# Minibinder substitutions against a Streptomyces DUF4180 protein

A phenylalanine in a helix near the target's C-terminus is the lone aromatic landmark of a site otherwise made largely of prolines, alanines and other aliphatic residues. The target is a DUF4180 domain-containing protein from Streptomyces, and the sequence shown may be one domain of it.

Target sequence: MTADAVLPLHGVPALVCAPGGPPLAGRRGALDLIGRAMAGGAGLVVVPVDRLGEDFFSLRTGVAAGIAGTFADQGVRLAIVGDVSPRLAASTSLRDFVEAADHEGRIVCAGSFPTLAARLTPLP

Starting binder, 82 residues: SFPALREAMERVRRQFFAPFDLDDPEIQEEQRELMRKADARIERARERGETPAEVGLQLFLEFLDSLWEALRRALAISRRRQ

Backbone model:
């Protein structure tokens, strides 16, 4: 019983995940979201920070890299919406990972939906 | 148009609130507060002379932020019921 829905974000169809859904904990969860996104015509999945577990934010677990790799392998983009500032302040390696992934377009992190939509718009 | 924007907001609210106990007065209040804030924001745009073409997407995205906060509160309400 999930409320996740495909919505257009600045003209980009995206599977927008509700805060109360199952945690995105690994490859199996990522493939489930990707499958639902593709079925709805979406090439982007937006996951609220509420659905990310502690292991995602601890890079030595490999969870974040594994999830990012799964999305990349399937050609579906991942966005994280919510306040990750406390986590980034507590971990230089997480900050570097997120900045690199964002710069490469593999993961987009934004504190709000307006900020996310602005980062999804290609600019010359 | 602003009425079409409002209808889209309502449709999304209903979709994301569907798993909750819709007869719970606290859940009902969360939904009313959400839409009151959305209506106030639309009214401010009208007072400023802003058109749906200029601000409609921004208003909808701000609505999604507000909706997420309301859903988080609704989750807390539901957990207390257990």
């Amino acid at each position: 019983m999930t409320a996740d829905a495909v919505l257009p974000l600045h003209g980009v169809p995206a599977l927008v995940c509700a805060p109360g859904g199952p945690p995105l904990a690994g490859r199996r969860g990522a493939l489930d979201l990707i499958g639902r996104a593709m079925a709805g015509g979406a090439g982007l999945v937006v996951v609220p920070v509420d659905r990310l577990g502690e292991d995602f934010f601890s890079l030595r677990t490999g969870v974040a890299a594994g999830i990012a790799g799964t999305f990349a392998d399937q050609g579906v983009r991942l966005a994280i919406v919510g306040d990750v500032s406390p986590r980034l302040a507590a971990s230089t390696s997480l900050r570097d990972f997120v900045e690199a992934a964002d710069h490469e377009g593999r993961i987009v992190c934004a504190g709000s939906f307006p900020t996310l939509a602005a980062r999804l718009t290609p600019l010359p | 148009s602003f009425p079409a924007l409002r209808e889209a907001m309502e449709r999304v609210r209903r979709q994301f609130f569907a798993p909750f106990d819709l007869d719970d007065p606290e859940i009902q209040e969360e939904q009313r507060e959400l839409m009151r804030k959305a209506d106030a924001r639309i009214e401010r745009a009208r007072e400023r002379g802003e058109t749906p073409a200029e601000v409609g997407l921004q208003l909808f995205l701000e609505f999604l932020d507000s909706l997420w906060e309301a859903l988080r509160r609704a989750l807390a309400i539901s957990r207390r019921r257990q």

All structures and binding effects here are model predictions, and experiments might show something different.

The minibinder meets the target mainly through its first and third helices. Helix 1 lies by the target's N-terminal segment, while helix 3 runs from the target's His10 past Phe113 to Pro19 and Asp50. Every substitution is in the binder, and each candidate is built on, and compared with, the best design so far.

## D65G + R72H

Both positions are in helix 3. The binder's Asp65 touches the target's Ser112 and Phe113 and hydrogen-bonds to the Phe113 backbone, while Arg72 lies against the target's Pro19 and forms a salt bridge with Asp50.

The predicted consequence for complex formation is a large loss, and the candidate cannot be placed reliably on the target. Glycine has no side chain to accept a hydrogen bond, and histidine is shorter than arginine and mostly uncharged. Either change could be responsible.

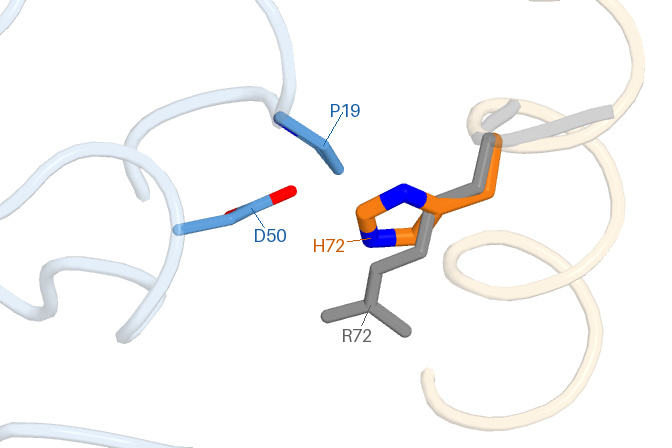
R72H is shown near the target's Pro19 and Asp50, with the old side chain gray, the new one orange and target residues blue. In every panel, a dashed line is a polar contact in that particular model; the discussion ignores those that don't recur across predictions.

## F16V

The binder's Phe16, in helix 1, covers the target's Ala3, Ala5 and Ala18.

Modelling places F16V below the starting design. Valine keeps only Ala3, and contacts also lapse between the binder's Pro19 and the target's Ala3, and between the binder's Leu71 and the target's Pro19. A short, branched side chain probably cannot span this alanine patch.

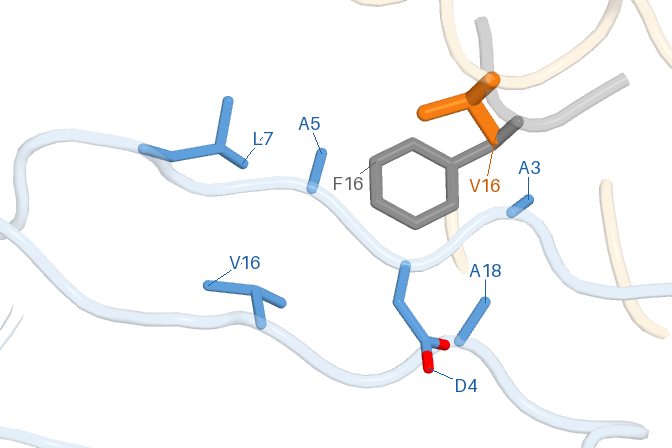
F16V is shown with the target's Ala3, Ala5, Val16 and Ala18.

## F16V + W68G

The same valine is paired with a substitution at the binder's Trp68, which rests on the target's Val16, Pro19 and Phe113.

Once both are introduced, the binder is predicted to be much weaker, and no dependable bound arrangement emerges. F16V alone costs less, so removing the ring at position 68 likely adds damage by uncovering a hydrophobic surface. Glycine may also loosen the helix.

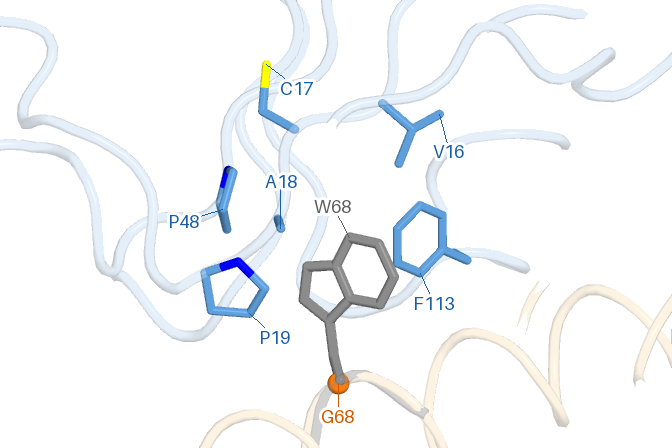
W68G is laid onto the earlier design's pose, beside the target's Val16, Pro19 and Phe113.

## L61I + D65N

The binder's Leu61 sits against the target's helical residues Phe113, Pro114 and Ala117. One turn along, Asp65 holds the Phe113 backbone.

The computed effect on complex formation is a large loss. Yet Ile61 keeps leucine's partners and adds the target's His10, while Asn65 keeps the backbone hydrogen bond and trades Ser112 for Pro114. These contacts do not explain the drop. The missing negative charge or isoleucine's different shape may matter, but the pair leaves that unresolved.

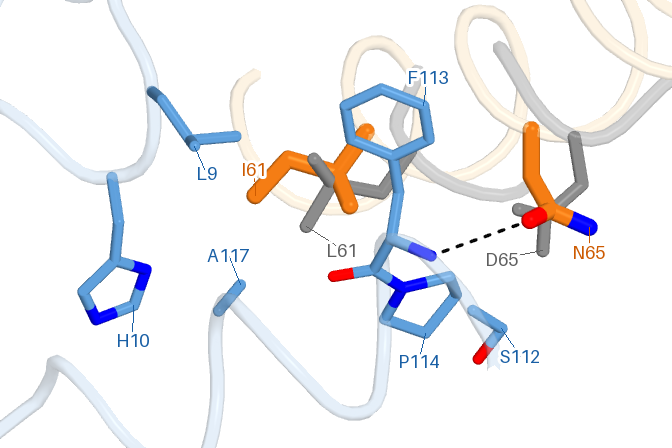
L61I + D65N is shown with the target's His10, Ser112, Phe113, Pro114 and Ala117.

## D65H

This candidate changes only the binder's Asp65, the neighbor of the target's Ser112 and Phe113.

The prediction puts D65H far below the starting design. Histidine touches just Ser112, and the hydrogen bond to Phe113 disappears. Backbone amides at the start of a helix often favor a small, negatively charged acceptor. Such a preference here would also fit the glycine and asparagine candidates.

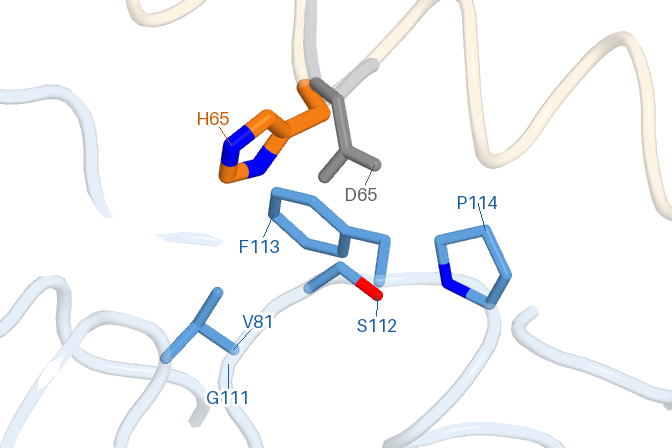
D65H is shown with the target's Ser112, Phe113 and Pro114.

## F16L + L64I

The binder's Phe16 covers the target's alanine patch, and Leu64, in helix 3, lies between the target's Leu7 and Phe113.

With both substitutions in place, binding is expected to be far weaker, and the binder's position on the target becomes uncertain. Both sites remain hydrophobic, which suggests that shape matters at one or both of them.

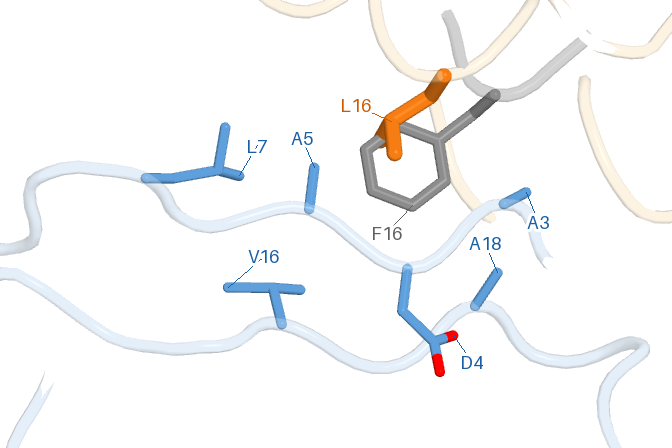
F16L is shown with the target's Ala3, Ala5, Val16 and Ala18.

## L64H + L71V

Two leucines of helix 3 change: Leu64, beside the target's Leu7 and Phe113, and Leu71, on the target's Pro19.

For complex formation, the model predicts a large loss and finds no trustworthy pose. Histidine brings a polar ring into nonpolar surroundings, while valine has less reach than leucine and favors helices less. Their individual costs are unknown.

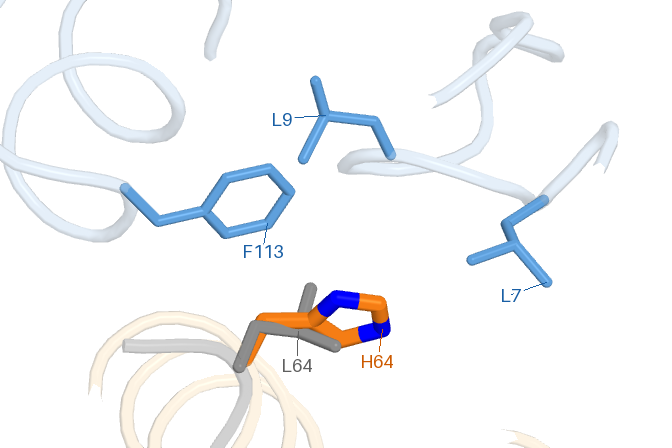
L64H is shown with the target's Leu7, Leu9 and Phe113.

## L57E

The binder's Leu57, early in helix 3, makes a nonpolar contact with the target's loop residue His10.

Modelling places L57E above the starting design. Glutamate stays against His10 and hydrogen-bonds to both its side chain and its backbone. The binder's Phe16 also gains the target's Val16. An acidic group plausibly suits this polar edge better than leucine does. L57E is carried forward.

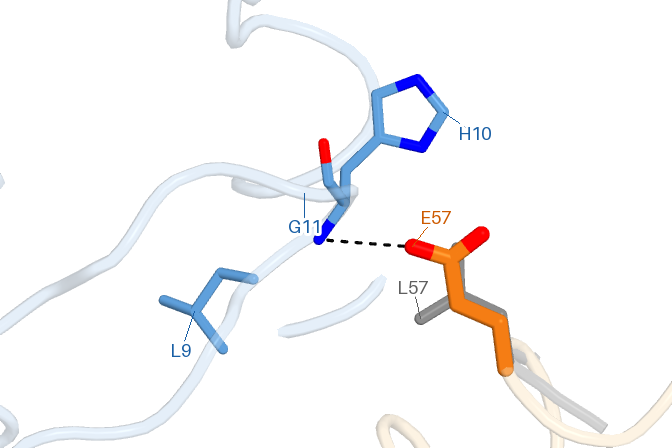
L57E is shown with the target's Leu9, His10 and Gly11.

## R72N + L75K

The binder's Arg72 touches the target's Pro19 and pairs with Asp50. A turn later, Leu75 covers the target's Pro19 and Gly20.

Once the pair is introduced, the binder is predicted to be much weaker than the best design so far. Asn72 keeps only Pro19, while Lys75 takes over the salt bridge to Asp50 and touches Gly20 but leaves Pro19. The relocated charge apparently fails to make up for what arginine and leucine supply together.

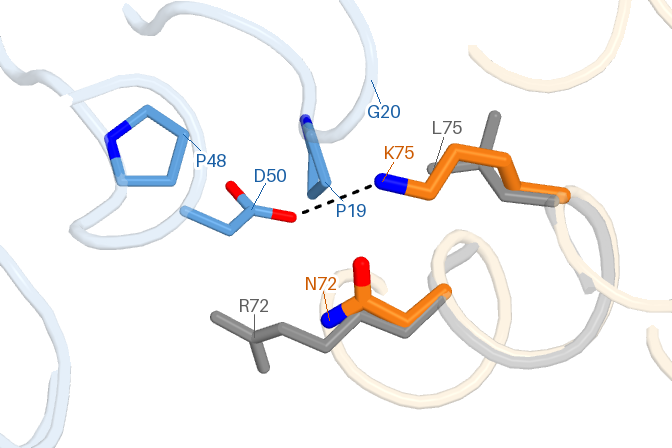
R72N + L75K is shown with the target's Pro19, Gly20 and Asp50.

## E57Y

The binder's Glu57 hydrogen-bonds to the side chain and backbone of the target's His10.

The expected consequence of E57Y is a loss in complex formation. Tyrosine keeps the backbone bond and reaches the target's Leu9, but gives up the side-chain bond. Elsewhere, the binder's Phe16 loses the target's Val16, and Trp68 loses Pro48. Added bulk seems a poor exchange for the negative charge.

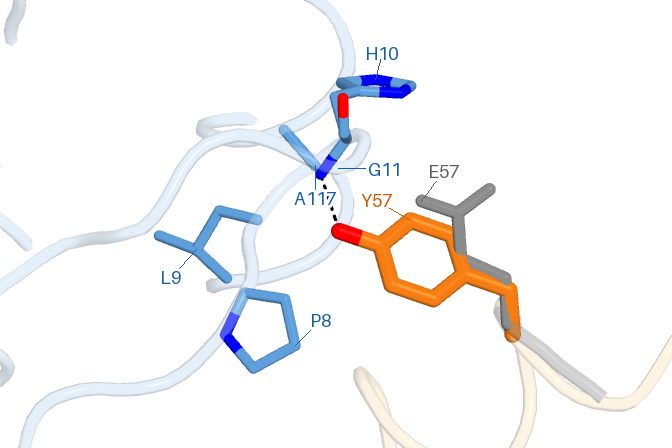
E57Y is shown with the target's Leu9 and His10.

## E62K

The binder's Glu62, in helix 3, only grazes the target's Pro114.

E62K is computed to be about level with the best design so far. Lysine makes the same marginal contact, so the position is probably too peripheral for a charge reversal to register. Glu62 stays.

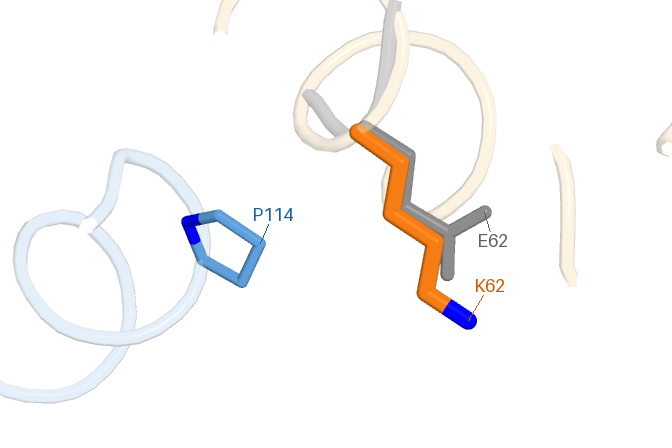
E62K is shown with the target's Pro114.

## Q15M

In the best design so far, the binder's Gln15, in helix 1, lightly brushes the target's Ala3, Asp4 and Ala5.

With Q15M, predicted binding is neither noticeably tighter nor weaker. Methionine skims the target's Ala3, Ala5 and Leu7, presumably burying too little surface to benefit from its hydrophobicity. Gln15 is retained.

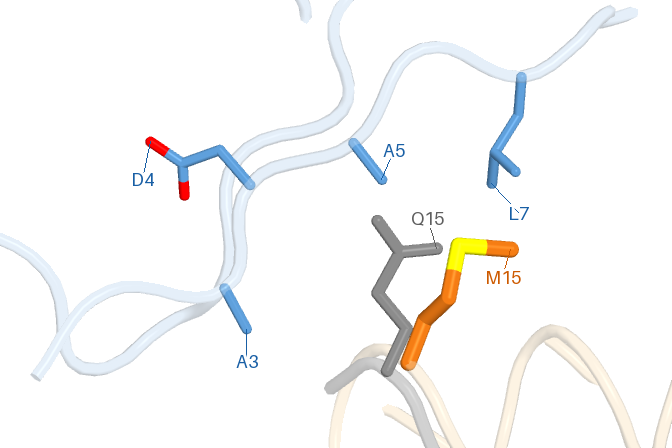
Q15M is shown with the target's Ala3, Asp4, Ala5 and Leu7.

## E57D

This substitution shortens the binder's Glu57, the hydrogen-bonding partner of the target's His10, by one methylene group.

The model finds essentially no difference in complex formation. Aspartate scarcely reaches His10 and makes neither hydrogen bond. Since both acids fare better than leucine or tyrosine, negative charge may matter more here than those particular bonds. Glu57 remains.

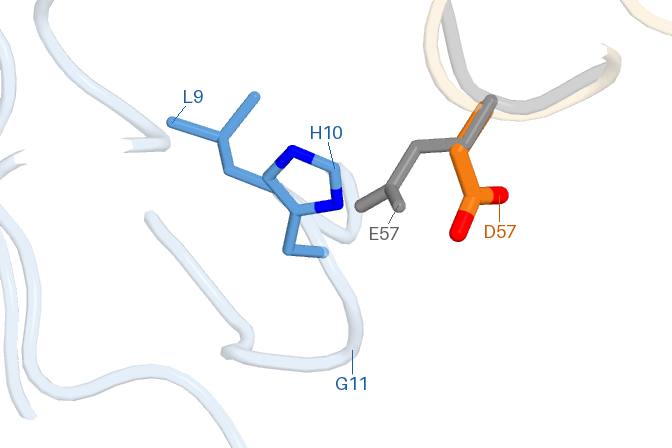
E57D is shown with the target's Leu9, His10 and Gly11.

## F16M

The binder's Phe16 now contacts the target's Ala3, Ala5, Val16 and Ala18.

The prediction ranks F16M above the best design so far. Methionine touches only Ala3 and Val16 of the target, but the binder's neighboring Gln15 gains a hydrogen bond to the target's Asp4 backbone. A long, flexible side chain may keep the reach that valine lacks while letting the N-terminal segment settle against helix 1. F16M is carried forward.

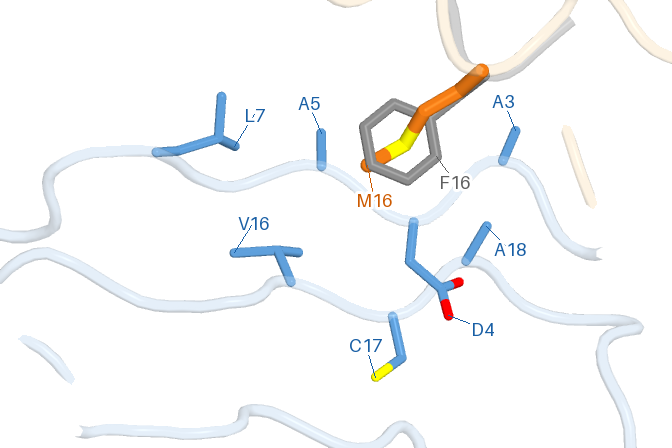
F16M is shown with the target's Ala3, Asp4, Val16 and Ala18.

## A18S + W68Y

The binder's Ala18, in helix 1, has no lasting contact with the target. Trp68 here lies among the target's Val16, Pro19, Pro48, Val81 and Phe113.

Once both are introduced, the binder is predicted to bind more tightly. Tyr68 keeps all those neighbors and adds a hydrogen bond to the target's Cys17 backbone, although Arg72 slips off the target's Pro19. Ser18 stays out of contact. The tyrosine hydroxyl is the likelier source of the gain, but W68Y is not tested alone. Both substitutions are carried forward.

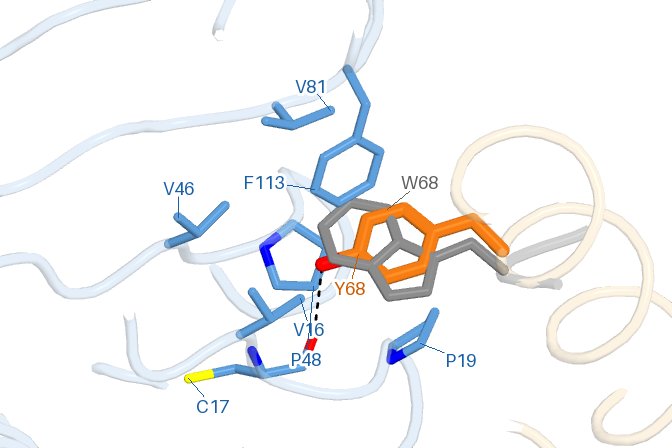
W68Y is shown with the target's Val16, Cys17, Pro19, Pro48, Val81 and Phe113.

## M16I

In the updated design, the binder's Met16 reaches the target's Val16 and Ala18.

The modelled consequence of M16I is a large loss in complex formation. Isoleucine leaves both residues and touches the target's Asp4 instead, while the binder's Gln15 loses Ala3. As with valine, branching next to the backbone probably keeps the side chain from extending into the hydrophobic patch.

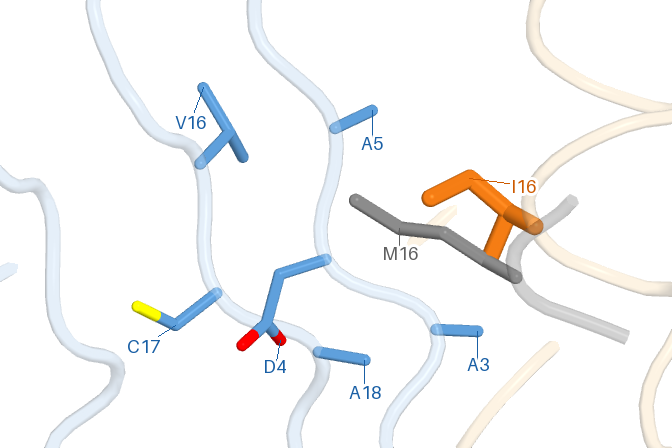
M16I is shown with the target's Asp4, Val16 and Ala18.

## L64Y

The binder's Leu64, between the target's Leu7 and Phe113, is now changed on its own.

Modelling puts L64Y below the best design so far. Tyrosine keeps both partners, adds the target's Leu9 and hydrogen-bonds to the Pro8 backbone. However, the binder's Phe60 loses the target's Leu7, and Gln15 shifts its backbone hydrogen bond from Asp4 to Ala3. The larger ring may earn its new contacts by displacing its neighbors.

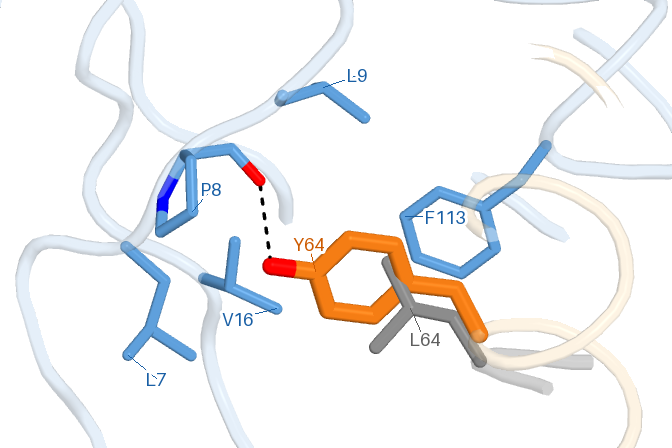
L64Y is shown with the target's Leu7, Pro8, Leu9 and Phe113.

## M9E + Y68W

The binder's Met9, in helix 1, makes no consistent target contact. Tyr68 occupies the hydrophobic patch beside the target's Phe113 and bonds to the Cys17 backbone.

With this pair, the binder is expected to be weaker. Tryptophan restores the same nonpolar contacts without the Cys17 bond, and Glu9 remains away from the target. The result again points to the tyrosine hydroxyl, though M9E could be disturbing the binder's own fold.

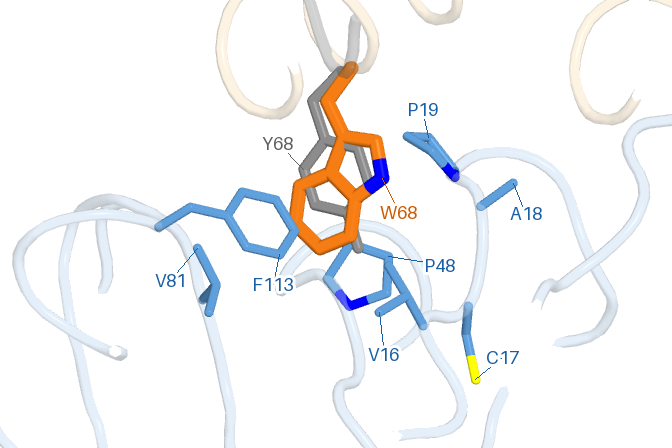
Y68W is shown with the target's Val16, Cys17, Pro19, Pro48 and Phe113.

## The resulting design

The best design overall carries F16M + A18S + L57E + W68Y. It is predicted to bind far better than the start, with a confidently modelled interface.

Final sequence: SFPALREAMERVRRQMFSPFDLDDPEIQEEQRELMRKADARIERARERGETPAEVGEQLFLEFLDSLYEALRRALAISRRRQ

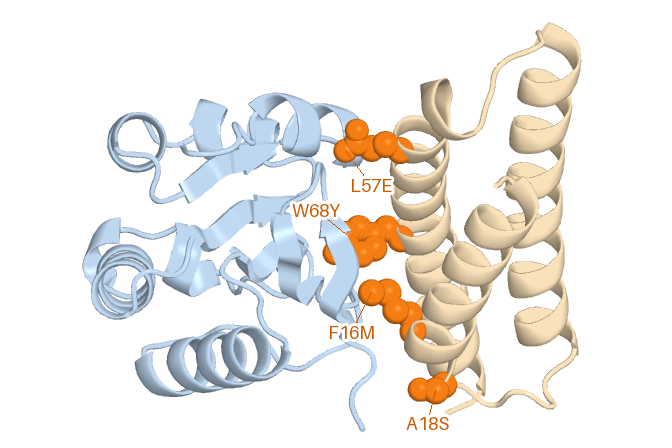
The whole final complex is shown with the target pale blue, the binder pale orange and side chains that differ from the start as orange spheres.

## What the target wants from a binder

The predictions favor a hydrophobic stripe on helix 3 with precisely placed polar groups. At binder position 68 they favor an aromatic ring, apparently best as tyrosine, which also reaches the target's Cys17 backbone. Position 65 favors aspartate against the Phe113 backbone, and position 57 an acid of either length near His10. On helix 1, position 16 does best with long, unbranched methionine over the target's Val16 and Ala18.

Leucine is the preferred residue among those tried at 64, between the target's Leu7 and Phe113. Leu61, Leu71, Leu75 and the Arg72 salt bridge to the target's Asp50 are worth keeping, though each is only changed as part of a pair. Positions 15 and 62 tolerate the substitutions tried.

The predictions disfavor valine or isoleucine at 16, tyrosine at 57 or 64, glycine at 68 and losing the charge at 65. Extra contacts alone are a poor guide, since several candidates add them and are still predicted to bind more weakly.